# Changing a minibinder against S-adenosylmethionine decarboxylase

The target is the S-adenosylmethionine decarboxylase proenzyme from Rhodobacterales.

Target sequence: MSAVLPSLGVHLLADFFDSTALYDPDPAEEALTRAAIAANAHVLDVETHDFGQRAGFTGVALLAESHISIHTWPEHGYAAIDIFMCGDAEPQRSLEVLKSYFRPQRLEVQSIKRGLIRQNVPRLAVAGF

Starting binder: HKKKLTPEQRKALQNMLAHDQEGLREVEEYLREHPDDDNSVQEAYRAFLIVMIEVVKEILKRN

Structure prediction before any mutation:
């Protein structure tokens, strides 16, 4: 137990810019499953929700005490990624799988503790909301 | 092909919903406290959480 931090979660928040694969949720389900397995997480479920009319999709890999969630905005070439993991999981490995799947031209990654979002990280105009 | 949720899946979704709802409250509080800052990251995260909460709630409607 000494190497495990079971009560603390770590979020990796990733912004993927100028990405591919932003429209079709079906292959994203496999990518989410592979991302979770790469991080040594136990997959309980993978779900996608297609917003229709090429408006993007949401994906969730539901893990024991952890999750990976994504949402795409194809009109901005952008995907938002939230990898929340506890214990001895390796969330950076999940990030690498998703990076290979979405193939962003640029990405920004933050590692934050749950419940504190104080970093001021500029966003490119393409990814603006 | 929507499946029924197992008890473990339901608990994990409920935990995720609680995490996302708390995160939404916190980011909205941050935005209110910093109205003149460049908050584009926080606004993007807020939009993401809103979508995720809706999706998780829909999944939880399965028995």
């Amino acid at each position: 137990m000494s190497a495990v931090l079971p009560s603390l979660g770590v979020h990796l928040l990733a912004d993927f810019f100028d990405s591919t694969a932003l429209y079709d949720p079906d292959p994203a389900e496999e990518a989410l499953t592979r991302a979770a397995i790469a991080a040594n997480a136990h997959v309980l479920d993978v779900e996608t929700h297609d917003f229709g009319q090429r408006a993007g999709f949401t994906g969730v890999a539901l893990l024991a005490e952890s999750h990976i969630s994504i949402h795409t905005w194809p009109e901005h070439g952008y995907a938002a990624i939230d990898i929340f993991m506890c214990g001895d999981a390796e969330p950076q490995r999940s990030l690498e799988v998703l990076k290979s799947y979405f193939r962003p031209q640029r990405l920004e990654v933050q590692s934050i503790k749950r419940g504190l979002i104080r970093q001021n990280v500029p966003r490119l105009a393409v990814a603006g909301f | 092909h929507k499946k029924k949720l197992t008890p473990e899946q339901r608990k994990a979704l409920q935990n995720m919903l609680a995490h996302d709802q708390e995160g939404l409250r916190e980011v909205e509080e941050y935005l209110r406290e910093h109205p003149d800052d460049d908050n584009s990251v926080q606004e993007a995260y807020r939009a993401f959480l809103i979508v995720m909460i809706e999706v998780v709630k829909e999944i939880l409607k399965r028995n």

Every structure, gain, loss and tie described here is computed rather than measured.

## Q9K and D37E

Problem: Binder Q9, in the first helix, hydrogen-bonds to the backbone of target L44 and rests against L44 and D45. Binder D37, in a loop, makes no lasting contact. Does the Q9K and D37E variant retain less affinity than the start?

Solution: Yes, it is predicted to retain less, so the start stays. No reliable bound arrangement emerges. Lysine may fail to replace the amide's hydrogen bond, though D37E could also contribute.

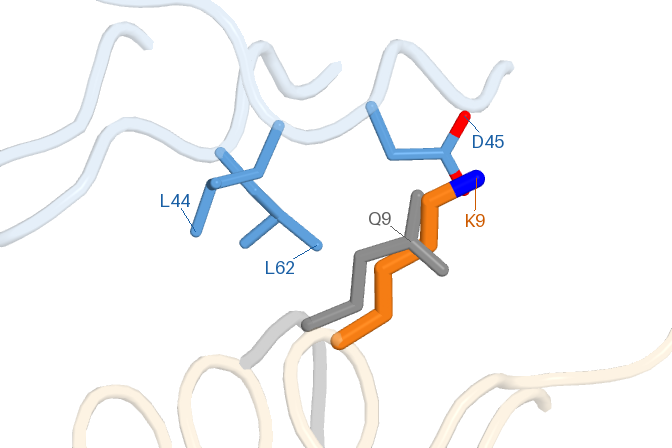
Q9K beside target L44, D45 and L62, with the old side chain gray, the new one orange and target residues blue. These views use one predicted model apiece and draw its polar contacts as dashes; a bond that most other predictions lack is treated as absent in the text.

## E22D and V55D

Problem: Binder E22, in the first helix, grazes target R114, while binder V55, in the second, sits against target H49 and T58. Do E22D and V55D damage the interface?

Solution: Yes, predicted binding suffers badly, and the binder cannot be placed with confidence. Burying a charge where valine sat is a plausible cause, but neither change is tested alone.

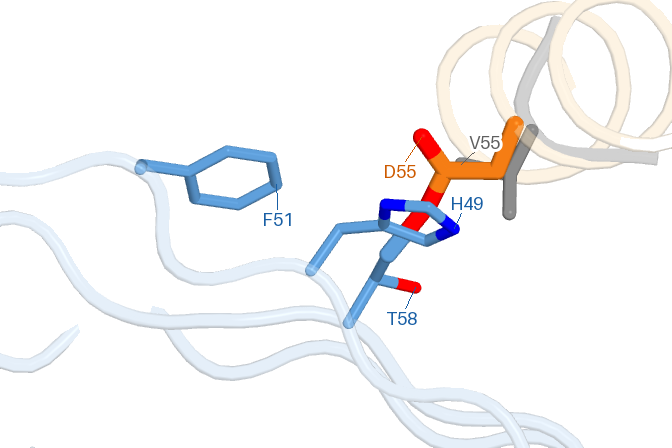
V55D beside target H49, F51 and T58.

## E22G and V55T

Problem: E22G removes the side chain near target R114, and V55T swaps a methyl for a hydroxyl beside target H49 and T58. Is this variant a poorer binder than the start?

Solution: Yes, it is modelled as poorer, with an uncertain placement. Threonine keeps valine's shape, so its polarity may be unwelcome, or glycine may loosen the first helix.

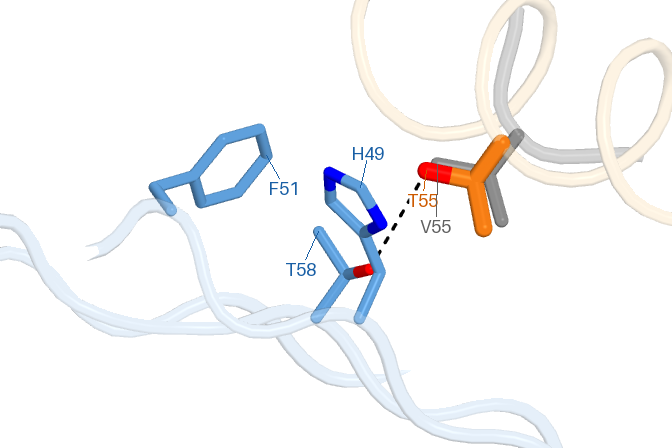
V55T with target H49, F51 and T58.

## A12S and D38Y

Problem: Binder A12, in the first helix, lies against target L62, and binder D38, in a loop, has no regular partner. After A12S and D38Y, does the binder attach better?

Solution: No, it is predicted to attach far less well, and no convincing complex forms. Serine's hydroxyl may suit the greasy leucine poorly, although the bulky new tyrosine could share the blame.

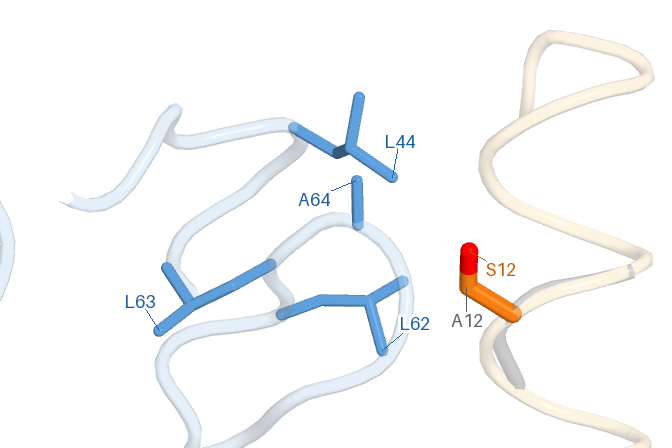
A12S, overlaid on the earlier design's pose, near target L44, L62, L63 and A64.

## E26M

Problem: Binder E26 lies in the first helix and makes no consistent contact with the target. Is the E26M variant a stronger or weaker binder than the start?

Solution: Much weaker, by prediction, with no trustworthy placement. An acid gives way to a flexible nonpolar chain, but the contacts do not explain the loss.

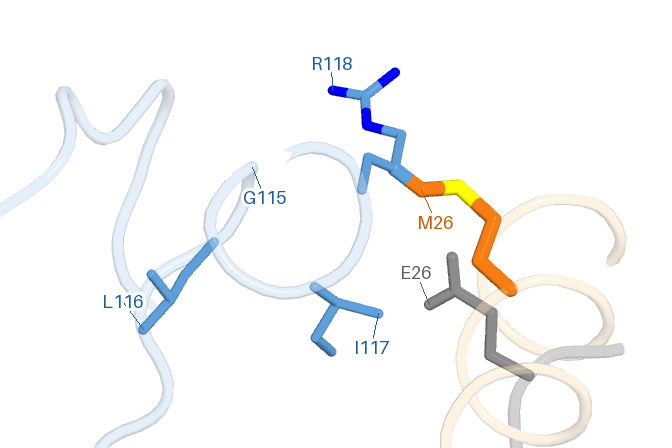
E26M near target G115, L116, I117 and R118.

## E26I

Problem: E26I replaces the same unpartnered glutamate with a branched hydrophobic residue. Does this variant retain less affinity than the start?

Solution: Yes, computed affinity drops, though less than with methionine, and the complex is again uncertain. Two different nonpolar shapes both lose, hinting that charge or polarity matters here.

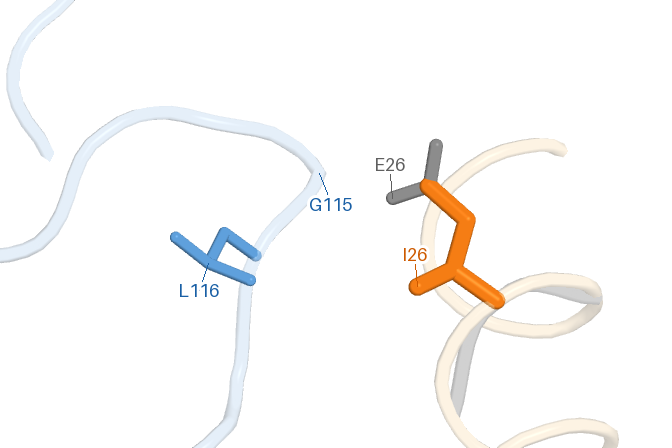
E26I, overlaid on the earlier design's pose, near target G115 and L116.

## E26K and M52L

Problem: E26K reverses the charge at that position. M52L puts a branched chain in place of a second-helix methionine that touches target T58 and S69. Does the pair harm the interface?

Solution: Yes, binding is expected to suffer greatly, and the binder finds no dependable position. This fits a preference for an acid at binder position 26, but leucine may also sit poorly.

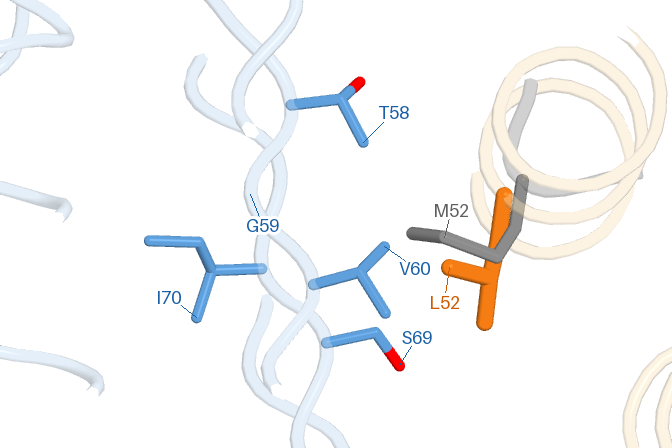
M52L, overlaid on the earlier design's pose, near target T58, V60 and S69.

## Q42K

Problem: Binder Q42, in the second helix, has no stable target contact. Is the Q42K variant, with its added positive charge, a poorer binder?

Solution: Yes, it is predicted to be poorer, with an unresolved binding geometry. The contacts offer no explanation. The start remains the best design so far.

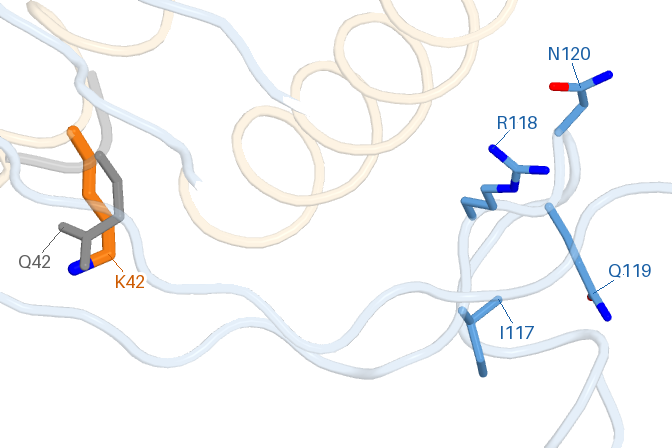
Q42K near target I117, R118, Q119 and N120.

## E26D and I59M

Problem: E26D shortens the unpartnered acid while keeping its charge. I59M replaces a second-helix isoleucine that leans on target E47. Does the binder attach better afterward?

Solution: Yes, it is modelled to attach better, and both changes carry forward. Binder D26 still lacks a partner, and M59 still meets target E47. Binder E8 gains contact with target L44, while binder Q9 loses target D45. Flexible methionine may settle more comfortably, but the credit cannot be divided.

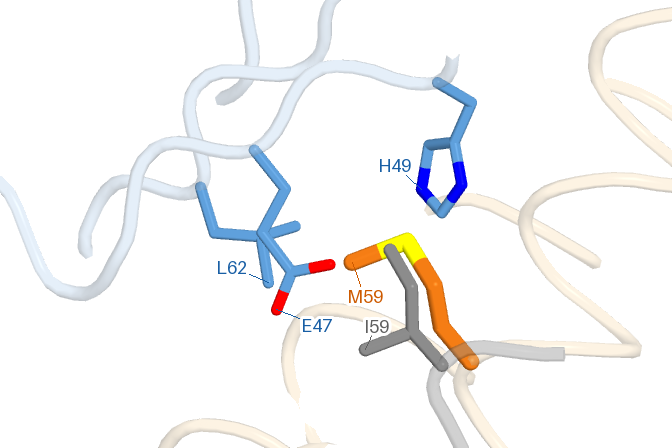
I59M beside target E47, H49 and L62.

## L13A

Problem: Binder L13, in the first helix, touches target L62, and L13A trims it to a methyl group. Is this variant stronger or weaker than the best design so far?

Solution: Neither: predicted binding is about on par, so the change is not kept. Alanine still reaches target L62 as the binder shifts. Binder Q9 gains packing against target L44 and D45, and binder M59 against target L62, but binder V51 loses target F51. These effects may cancel.

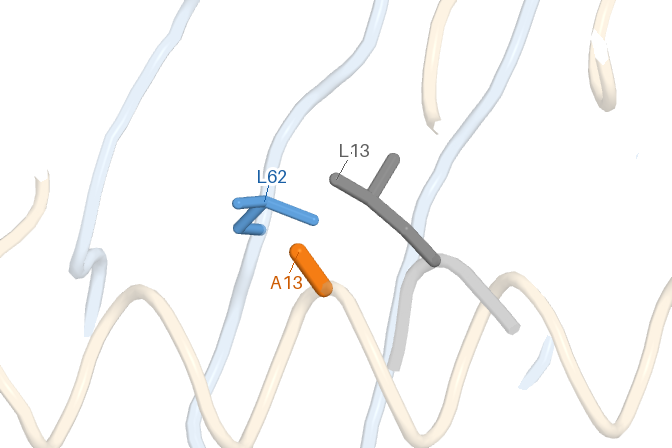
L13A beside target L62.

## K2T and V41T

Problem: Binder K2, in a loop, has no regular partner, and binder V41, in the second helix, only brushes target D15 and E108. Do K2T and V41T cost affinity?

Solution: No, computed affinity stays about the same, and neither is adopted. Binder T2 remains unengaged, while T41 skims target D15 and Q110. Threonine is probably too short to do more than valine.

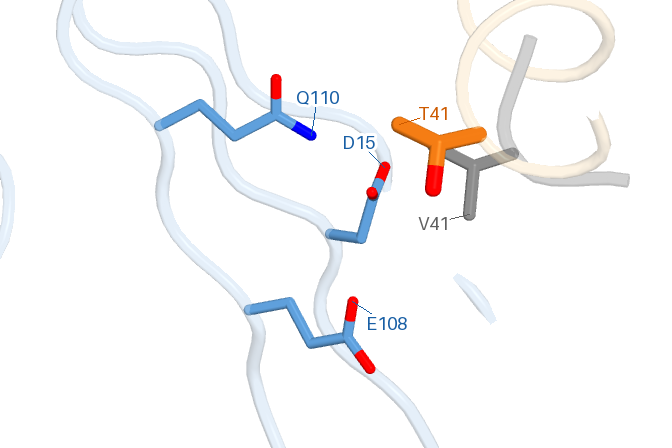
V41T near target D15, E108 and Q110.

## H19L and M59Y

Problem: Binder H19, in the first helix, nestles among target H11, H67 and F84, and binder M59 lies along target E47. Do H19L and M59Y damage the interface?

Solution: Yes, predicted binding falls sharply, leaving no credible bound structure. Leucine may be a poor substitute for a flat, polar ring among other rings, or tyrosine may be too bulky for its site.

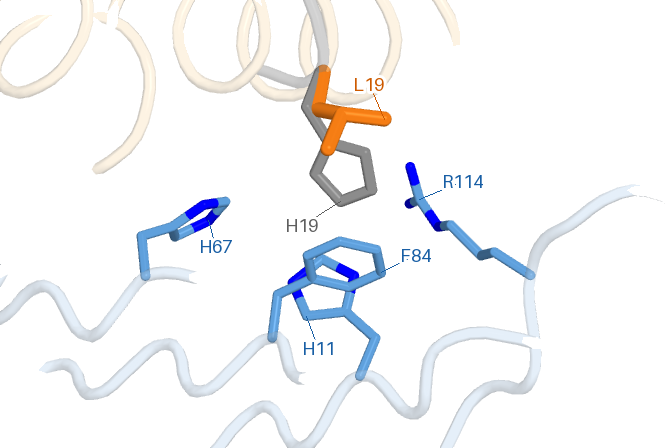
H19L, overlaid on the earlier design's pose, among target H11, H67, F84 and R114.

## V41R

Problem: V41R puts a long, positive side chain where valine scarcely reaches target D15 and E108. Is this variant a poorer binder than the best design so far?

Solution: No, it is predicted to be better, and the change is kept. Binder R41 forms salt bridges with both acids and contacts target Q110, while binder Y45 picks up target I117. Arginine appears to supply the reach and charge that valine and threonine lack.

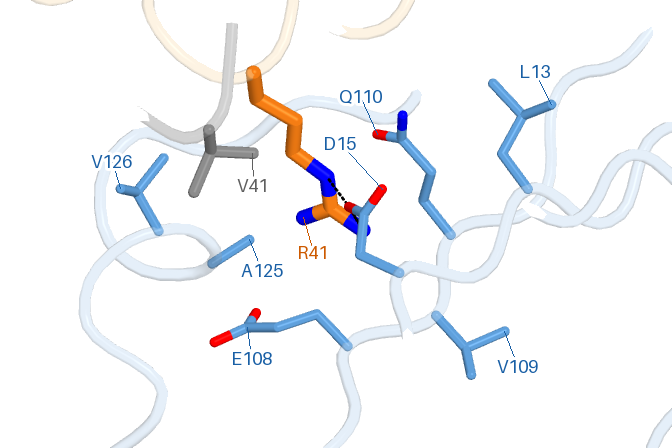
V41R with nearby target residues including D15, E108 and Q110.

## E33D

Problem: Binder E33, late in the first helix, has no persistent target contact. Does the binder attach better after E33D?

Solution: No, modelled attachment is about as before, so glutamate stays. Aspartate finds no partner either, and binder Y45 loses target I117 at no evident cost. The acid's length seems to matter little here.

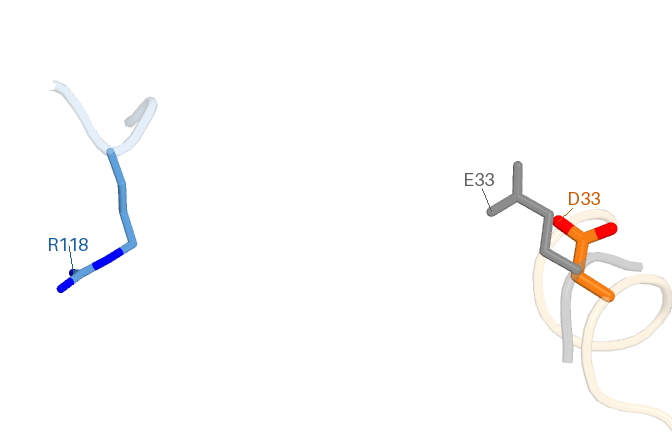
E33D near target R118.

## Q9Y

Problem: Q9Y puts an aromatic ring in place of the glutamine that hydrogen-bonds to the backbone of target L44. Is this variant stronger or weaker than the best design so far?

Solution: Far weaker, according to the prediction. Binder Y9 hydrogen-bonds to target D45 and presses against D45 and L62. The binder shifts, its E22 pairing with target R118 and its Y45 leaving target I117. The new contacts apparently cannot make up for the shift and the lost backbone bond.

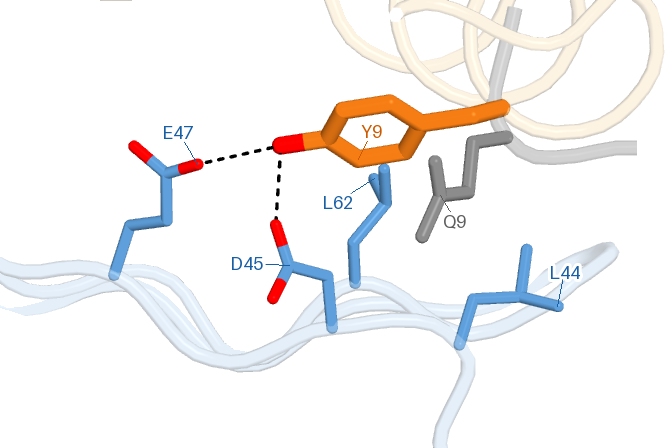
Q9Y beside target L44, D45, E47 and L62.

## V51I and M52I

Problem: In the second helix, binder V51 touches target F51 and H71, and binder M52 touches target T58 and S69. Does the V51I and M52I variant retain less affinity?

Solution: No, it is predicted to hold more, and both changes carry forward. Binder I51 adds target W73 to its partners, while I52 keeps only target S69. Binder A44 meets target F129 and binder Y45 hydrogen-bonds to target D82, though binder R41 loses its bridge to target E108. The extra carbon at position 51 may fill the aromatic patch better, but neither change is isolated.

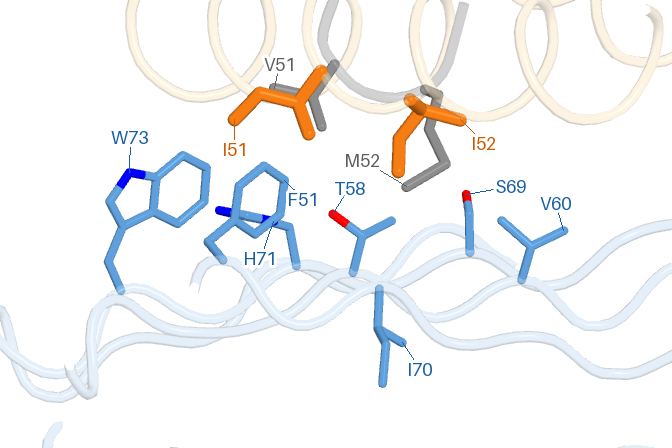
V51I and M52I with target residues including F51, T58, S69, H71 and W73.

## H19Q and M59H

Problem: H19Q puts an amide where histidine meets target H11, H67 and F84. M59H puts a ring where methionine meets target E47. Does the interface suffer?

Solution: Yes, computed binding is far worse, with no clear docking position, and both changes are dropped. As with H19L and M59Y, one site loses a ring and the other gains one, so either could be responsible.

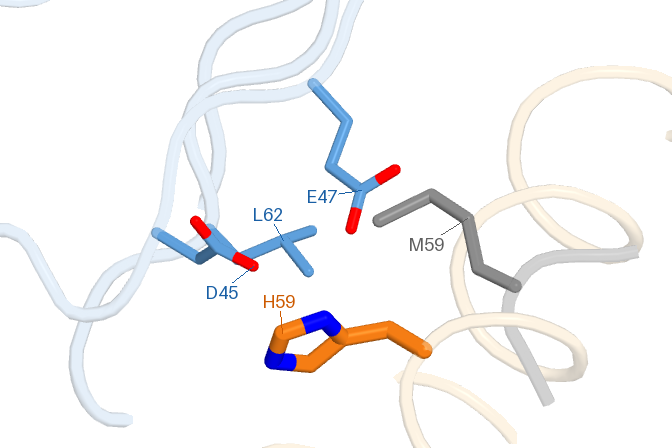
M59H beside target D45, E47 and L62.

## L13A on the updated binder

Problem: Binder L13 still rests on target L62, but the design now carries R41, I51 and I52. Does L13A make a poorer binder in this setting?

Solution: No, it is predicted to make a better one, and it is kept. Alanine holds the contact, the binder shifts, and its M59 also reaches target L62. A smaller side chain may allow closer seating. Unlike in the earlier tie, no contact is lost, suggesting that the effect depends on the surrounding residues.

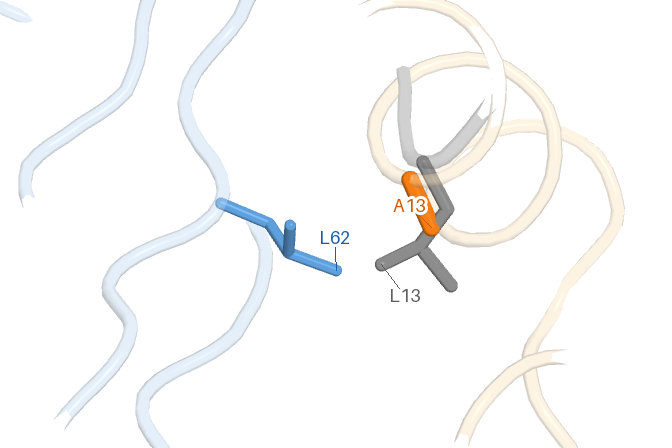
L13A in the updated binder, beside target L62.

## I51S

Problem: Binder I51 now lies against target H71 and W73. After I51S makes it small and polar, does the binder attach better?

Solution: No, it is modelled to attach far less well, so isoleucine stays. Serine hydrogen-bonds to target T58 and H71. Binder K2 gains a salt bridge with target E47, and binder M16 and I52 reach target L62 and V60, respectively. These additions probably cannot repay the lost nonpolar packing against the rings.

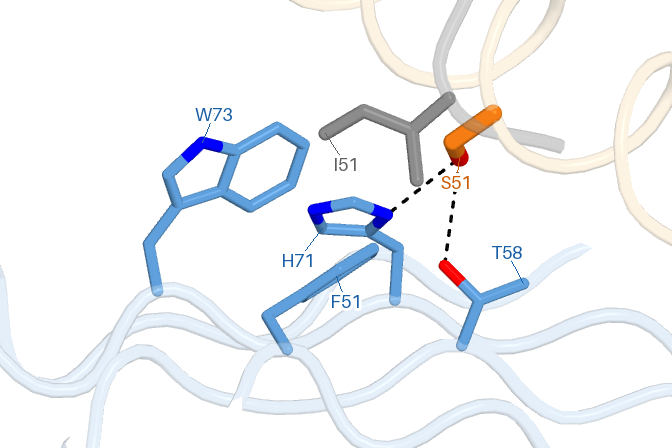
I51S among target F51, T58, H71 and W73.

## The final design

The overall best is the variant that adds L13A to E26D, V41R, V51I, M52I and I59M. Its predicted binding is far better than the start's, and its interface is modelled with confidence.

Final sequence: HKKKLTPEQRKAAQNMLAHDQEGLRDVEEYLREHPDDDNSRQEAYRAFLIIIIEVVKEMLKRN

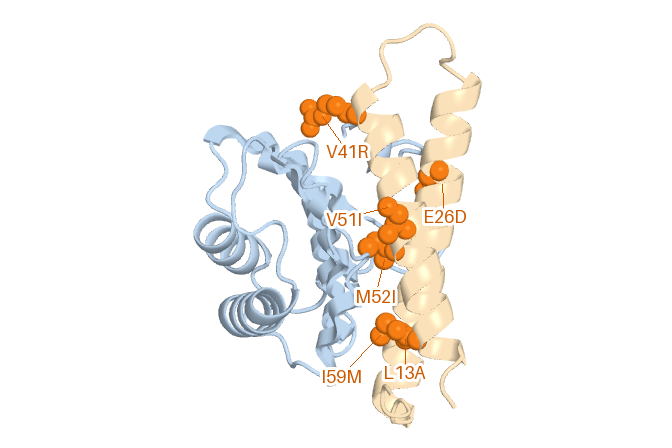
The whole final complex, with the target pale blue, the binder pale orange and side chains that differ from the start as orange spheres.

## What this target wants from a binder

The predictions favor a largely nonpolar second helix laid across the target's strands. Binder F48, never varied, contacts target S69, I70, H71, A80 and D82. Around it, binder I51 meets target H71 and W73, I52 meets target S69, V55 meets target H49 and T58, and flexible M59 spans target E47 and L62.

On the first helix, they favor glutamine at 9 for the backbone bond to target L44, and alanine at 13 once the other changes are in place. Binder M16 rests on target V60 and H67, and binder H19 sits among target H11, H67 and F84.

Charge matters too. Arginine at binder position 41 is favored, and it bridges both target D15 and E108 in the final model. Binder E22, E29 and R62 pair with target R114, R123 and E47, respectively. An acid appears preferred at binder position 26 despite having no steady partner.

The predictions argue against serine at binder position 51, tyrosine at 9, methionine or isoleucine at 26, and lysine at 42. Paired changes suggest, less firmly, avoiding polar residues at 12 and 55, rings at 59, and the loss of histidine at 19.